# Binding the exposed strands of RNA-binding protein 14

An exposed β-sheet poses a mixed chemical problem. At this site on RNA-binding protein 14, aromatic and aliphatic side chains lie among acidic and basic ones, so a binder must cover nonpolar surface while accommodating the charges beside it.

Target sequence: MKIFVGNVDGADTTPEELAALFAPYGTVMSCAVMKQFAFVHMRENAGAVRAIEALHGHELRPGRALVVEMSRPRPLNTWKIFVGNVSAACTSQELRSLFERRGRVIECDVVKDYAFVHMEKEADAKAAIAQLNGKEVKGKRINVELSTKGMVPPGV

Starting binder, 72 residues: PSIRMQIYDVLFDLVFGLDDPDYLEARMMNLVRKGGMSEELGERIVKLALEFNNGRKEVADELNDTVMRLFQ

Here is the predicted structure of the unmutated complex.
């Protein structure tokens, strides 16, 4: 469970102190503290929910009530598709629309001449790859391939 | 969730190295563009977050300040 912590006094708060604040609720895997916000990564989802409920509004420093929120998690088991040779004229919404014809798209992110598309189901991702690889989009032939083989697995 | 919170979610993964950095950059830049925010600051945030993950914890203040500037 990924937790965002706002209204932190980072000059006065260490990662160890913040981790200790969350420790009664479960296992703290990682903690990072910036000047005005922090991140806490907890192993147990139920413990993280209890921590958020208990610690939101807590004054770790007088007059500074913490903002404690669940970071919206994306399922790590989605199917990630790499799209190469993307025309500069192709928007994220246009590319998303092409993949949505094959199934539910979780995310579509275009960066210059490449993109990543996340699909919920393996079968839909494989069908989209088969249909769209080599297709001409905005004057360029896109390369569409499964990205999960080139990614660092969760927990590495 | 707000665009700001989605940016914090991407920043979380960059700081802890929880996903492919090329994918996380793509997500960050898409959110920055969708939010009408500075692409220069978005690119700088990705760079600083990766440096932080690589052990350069001294960039924390600059990373924080750059994020706050992005949201202005």

The binder meets the site mainly through helices 1, 2 and 4. All structures here come from modelling, and their effects on binding are computed rather than measured. Each candidate is compared with the baseline, the best design up to that point, and mutations always refer to the binder.

## 1. F12→D/N64→Q

For F12→D/N64→Q, the predicted effect is strongly negative. In the baseline, F12 of helix 1 rests against target K2, F39, V40 and H41, while N64 of helix 4 hydrogen-bonds to the backbone of target K35 and Q36. The candidate yields no reliable binding geometry. Replacing a ring with a charge and lengthening the amide could each be disruptive, and their effects cannot be separated.

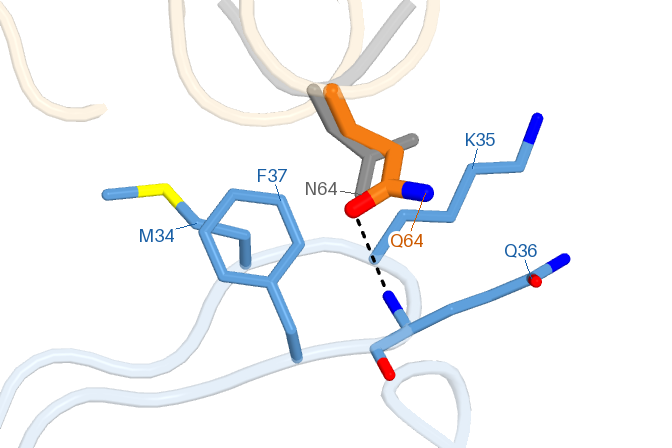
N64→Q beside target M34, K35, Q36 and F37, with the old side chain gray, the new one orange and target residues blue. These views use one predicted model apiece and draw its polar contacts as dashes; the text follows the consensus of the predictions, so the two can differ.

## 2. D9→S/D22→L

With D9→S/D22→L, predicted affinity increases, and the candidate becomes the baseline. In helix 1, serine trades a salt bridge to target K2 and a hydrogen bond to target S71 for a hydrogen bond to K2. In helix 2, D22 only grazes target Y114 and F116, whereas leucine lies against both and its backbone hydrogen-bonds to Y114. Binder E25 also gains bonds to target K112 and Y114. Covering the two rings plausibly helps, though neither mutation is tested alone.

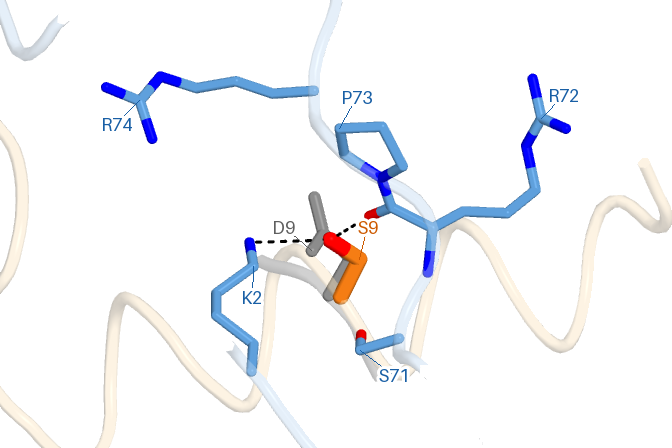
D9→S with target K2, S71, R72, P73 and R74.

## 3. E25→R

E25→R is predicted to boost binding and is carried forward. This helix 2 position keeps its hydrogen bond to target Y114, but exchanges a salt bridge with target K112 for a close approach of two positive charges. Binder Y23 gains a hydrogen bond to target E107. The local contacts do not readily explain the gain, since charge pairing alone would favor glutamate.

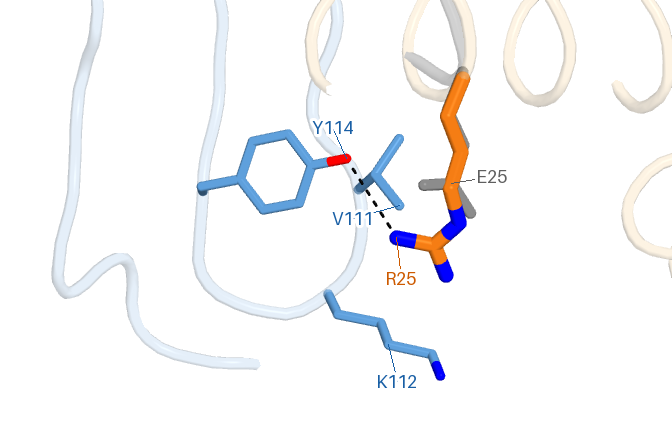
E25→R near target V111, K112 and Y114.

## 4. F12→Y

On introducing F12→Y, computed binding goes down sharply. Tyrosine still meets target K2, F39 and H41 but loses V40, and binder L18, D61 and N64 each give up a contact. The added hydroxyl finds no hydrogen-bond partner on the target, which suggests that this spot lacks either the room or the polarity to accept it. The baseline keeps phenylalanine.

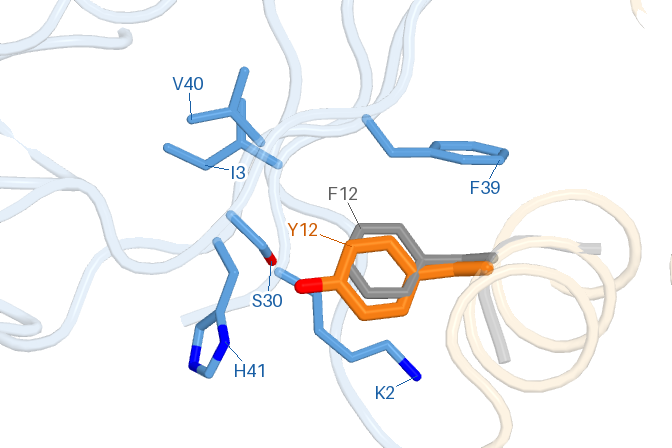
F12→Y among target K2, I3, S30, F39, V40 and H41.

## 5. N64→D

N64→D is predicted to be tolerated, with no clear gain, and is not adopted. Aspartate preserves the contacts with target M34 through F37, including the hydrogen bonds, and adds one to the F37 backbone. Both side chains have the same reach and carry an oxygen able to accept bonds from backbone NH groups, which probably matters more here than charge.

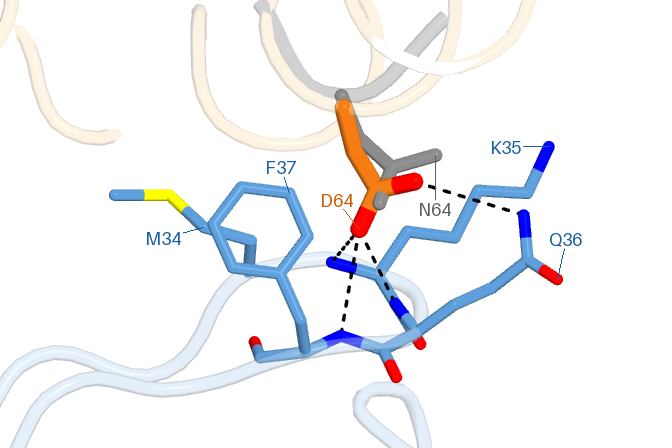
N64→D alongside target M34, K35, Q36 and F37.

## 6. F12→M/L63→K

The pair F12→M/L63→K is predicted to be severely damaging, so the baseline stands. No dependable model of the complex emerges. Flexible methionine replaces the flat ring beside target F39, and charged lysine replaces a helix 4 leucine that touches target M34. Either could be responsible, although the tyrosine result already marks position 12 as sensitive.

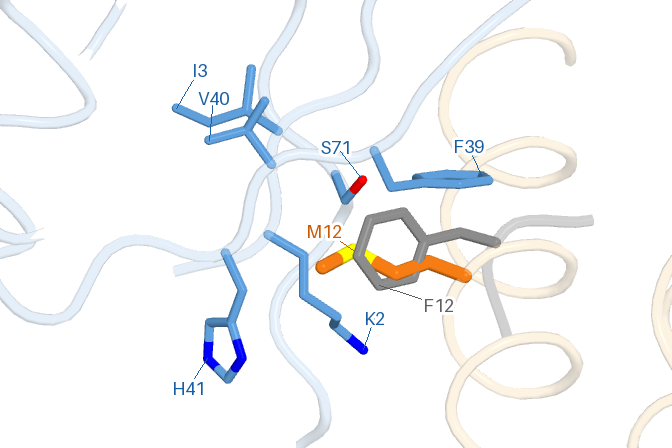
F12→M with target K2, I3, F39, V40, H41 and S71.

## 7. M29→I

After M29→I, computed binding goes up, making this the new baseline. Methionine in helix 2 makes only marginal contact with target V111, while isoleucine settles against it. Binder V67 also reaches target F37. A compact, branched side chain likely fits the valine more snugly and has less freedom to lose on binding.

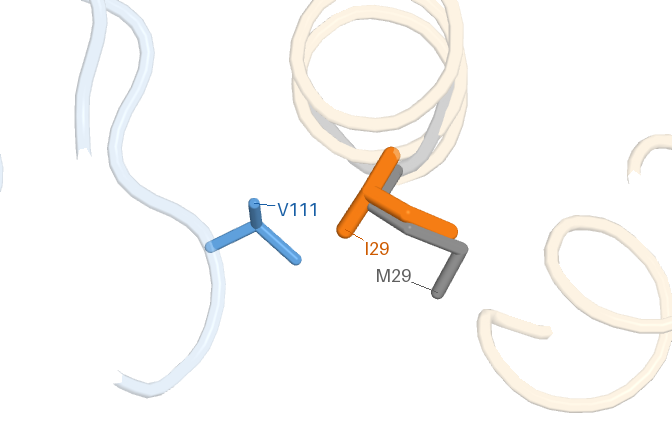
M29→I next to target V111.

## 8. A26→F

A26→F is predicted to diminish binding and is set aside. Alanine in helix 2 touches only target V111, while phenylalanine also reaches target E107, D109 and F116. Meanwhile, binder R27 loses its salt bridge to E107. The ring may crowd the two carboxylates and shield them from water without offering a polar partner, so broader contact need not be favorable.

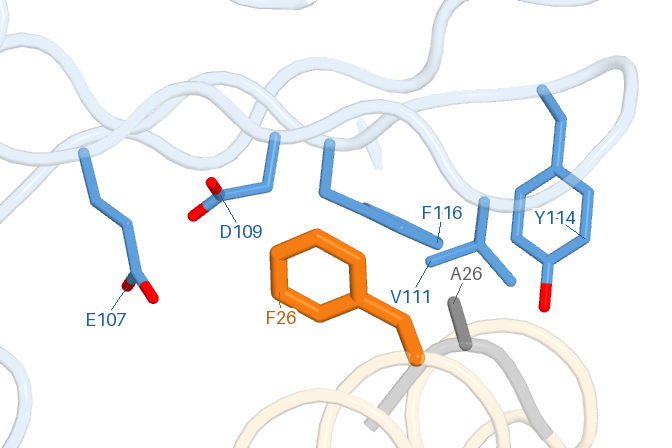
A26→F amid target E107, D109, V111, Y114 and F116.

## 9. Y8→L/M68→F

Y8→L/M68→F leaves predicted affinity about the same and is not kept. Tyrosine in helix 1 spans target F4, F37 and F39, but leucine reaches only F4. In helix 4, phenylalanine retains methionine's contacts with target Q36 and F37. Binder F12 picks up target F4, and binder V15 picks up target M34 and F39. These neighbors may compensate for the smaller side chain, or the two mutations may offset each other.

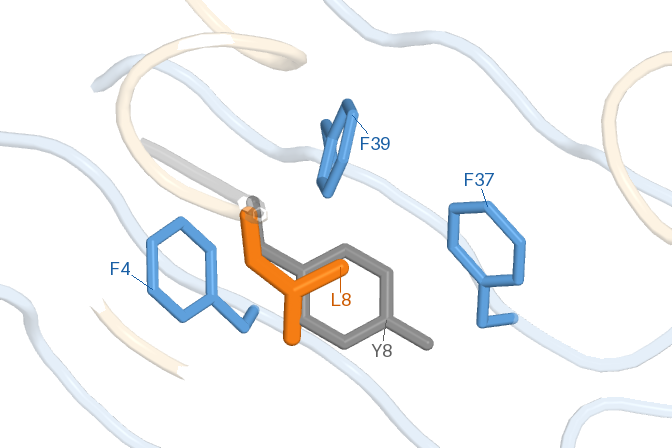
Y8→L facing target F4, F37 and F39.

## 10. S9→D/L11→E

With S9→D/L11→E, predicted affinity decreases steeply, and the baseline is unchanged. Aspartate recovers its original bonds to target K2 and S71. Glutamate occupies leucine's place in helix 1 against target F37 and F39, putting a carboxylate on nonpolar rings with no countercharge. Binder N30 also loses its hydrogen bond to target D109. Because the starting design accommodates D9, the cost of dehydrating E11 is the likelier cause, though it is not isolated.

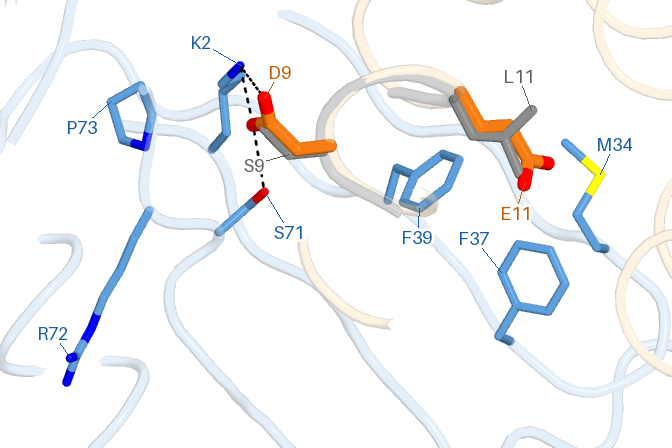
S9→D/L11→E with target K2, M34, F37, F39, S71, R72 and P73.

## 11. F16→L/L22→Y

The predicted effect of F16→L/L22→Y is negative, and neither mutation is retained. F16 in helix 1 covers target S30, C31, A32 and F39, whereas leucine keeps only S30 and C31. Tyrosine at 22 reproduces the baseline's contacts with target Y114 and F116. The shorter reach at 16 is a reasonable suspect, even with binder V15 now touching F39, but tyrosine may contribute too.

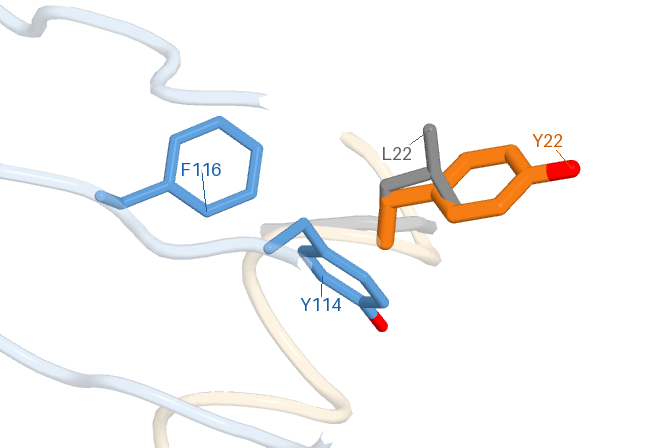
L22→Y beside target Y114 and F116.

## 12. L22→D/R25→E

When L22→D/R25→E restores two starting residues, computed binding goes down, so L22 and R25 stay. Aspartate maintains the contacts with target Y114 and F116, though a charged group is presumably a poorer partner for them. Glutamate regains the salt bridge to target K112 but lacks the contact that arginine now makes with target V111. Binder N30 loses its hydrogen bond to target D109. The result agrees with candidate 3 and hints that arginine's long aliphatic stem is useful.

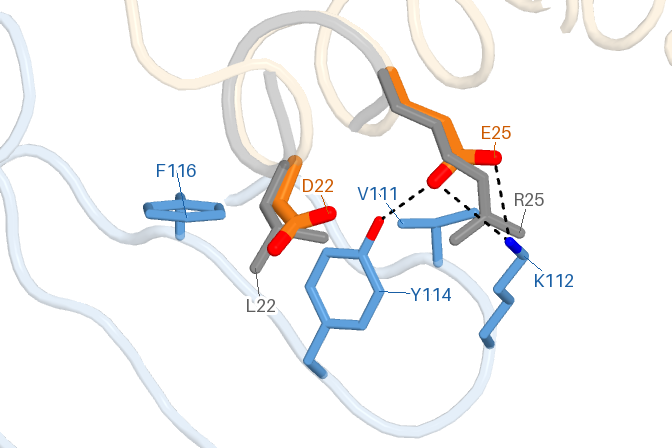
L22→D/R25→E near target V111, K112, Y114 and F116.

## 13. F52→Y

For F52→Y, the predicted effect is neutral, and the baseline remains. Either ring extends from helix 3 to target A32 and M34. Unlike position 12, this position appears to have room for a hydroxyl, although the group forms no new bond to the target.

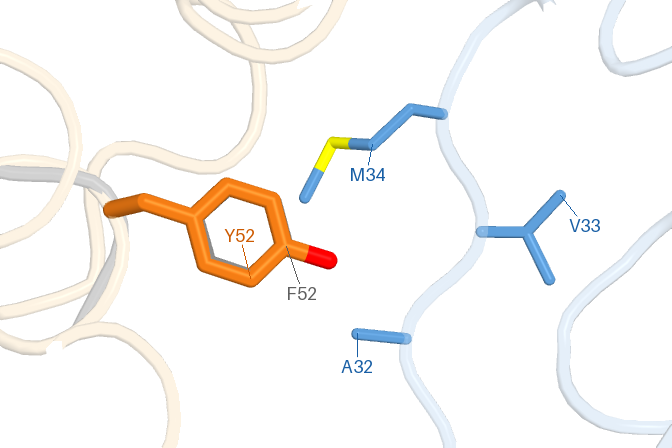
F52→Y against target A32, V33 and M34.

## 14. R27→H/A60→V

R27→H/A60→V produces no clear change in computed binding and is not carried forward. Arginine in helix 2 pairs with target E107 but sits close to the similarly charged target R74. Histidine avoids R74 and hydrogen-bonds to target E107 and D109. In helix 4, valine makes firmer contact with target M34 than alanine does, while binder F52 loses M34 and binder Y23 loses its hydrogen bond to target H118. Gains and losses may simply cancel.

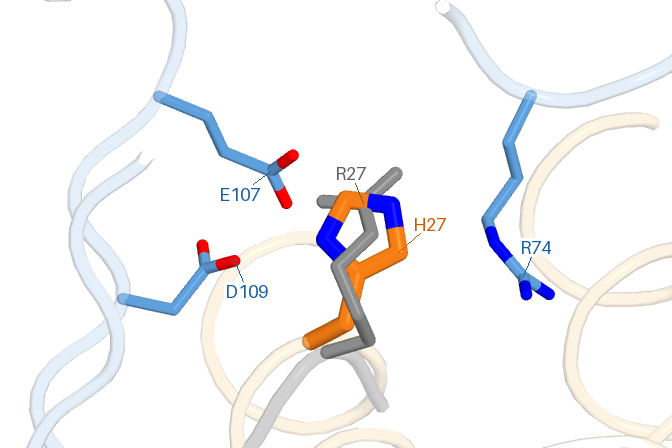
R27→H with target R74, E107 and D109.

## 15. Y8→W

Y8→W is predicted to be tolerated without being advantageous, so tyrosine stays. Tryptophan meets the same target rings, F4, F37 and F39. Binder F12 and V15 gain contacts, while binder M5, N30 and V67 each lose one. Together with candidate 9, this suggests that position 8 accepts nonpolar groups of differing size.

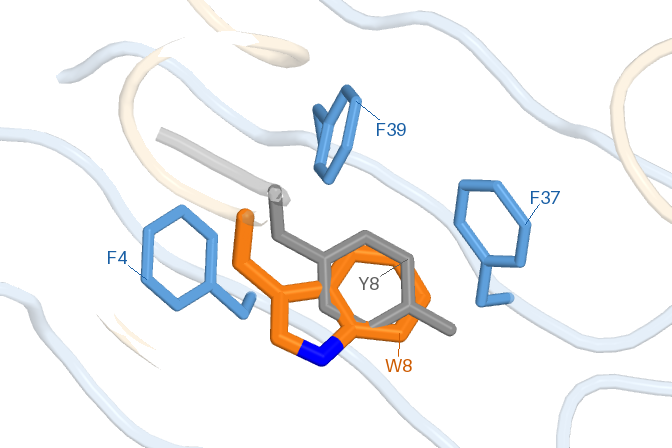
Y8→W over target F4, F37 and F39.

## 16. D61→E

With D61→E, predicted affinity holds steady, and the mutation is not adopted. Both acids lie against target K35 from helix 4, but the longer glutamate also forms a salt bridge. Binder N30 shifts its hydrogen bond from target D109 to the backbone of target V110. The new ion pair may add little because binder D65 already pairs with that lysine.

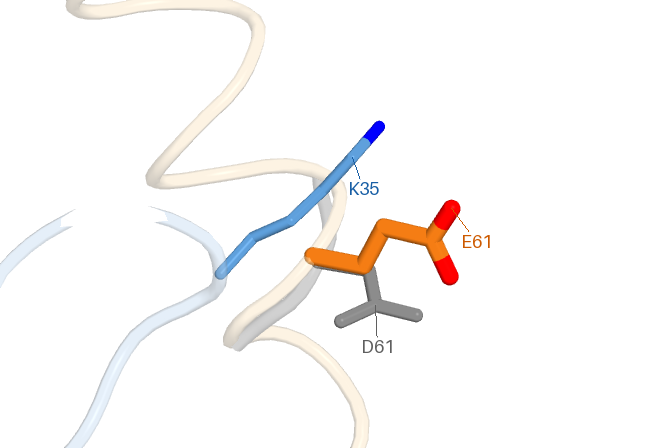
D61→E next to target K35.

## What the target asks of a binder

The best design is candidate 7, which carries D9→S/D22→L/E25→R/M29→I. Its interface is modelled with confidence, and its predicted binding is far better than that of the starting design.

Final binder: PSIRMQIYSVLFDLVFGLDDPLYLRARMINLVRKGGMSEELGERIVKLALEFNNGRKEVADELNDTVMRLFQ

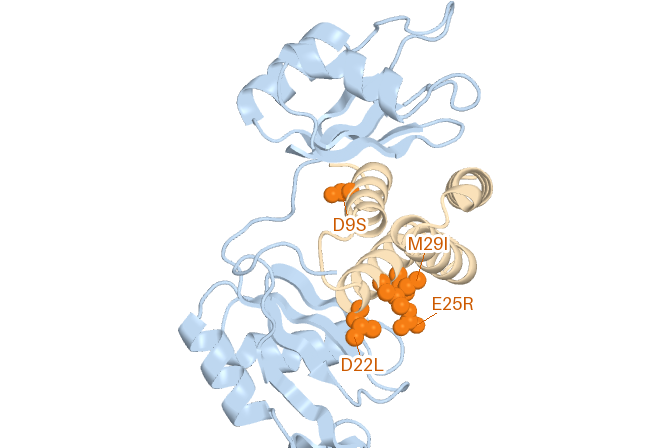
The whole final complex, with the target pale blue, the binder pale orange and side chains that differ from the start as orange spheres.

On helix 1, the predictions favor nonpolar cover for target F4, F37 and F39. Phenylalanine at binder position 12 is the clearest preference, since even an added hydroxyl is costly. Paired mutations also support keeping L11 and F16, while position 8 is more permissive.

On helix 2, they favor isoleucine at 29 and a small residue at 26 against target V111, arginine over glutamate at 25, and probably leucine at 22 against target Y114 and F116. On helix 4, a short hydrogen-bond acceptor at 64, either asparagine or aspartate, suits the target backbone around K35 and Q36.

The models argue against placing acids on the aromatic patches or a bulky ring beside target E107 and D109. They also give little reason to pursue salt bridges for their own sake: the one added at target K35 brings no predicted gain, and the designs with higher predicted affinity do without the one at target K112.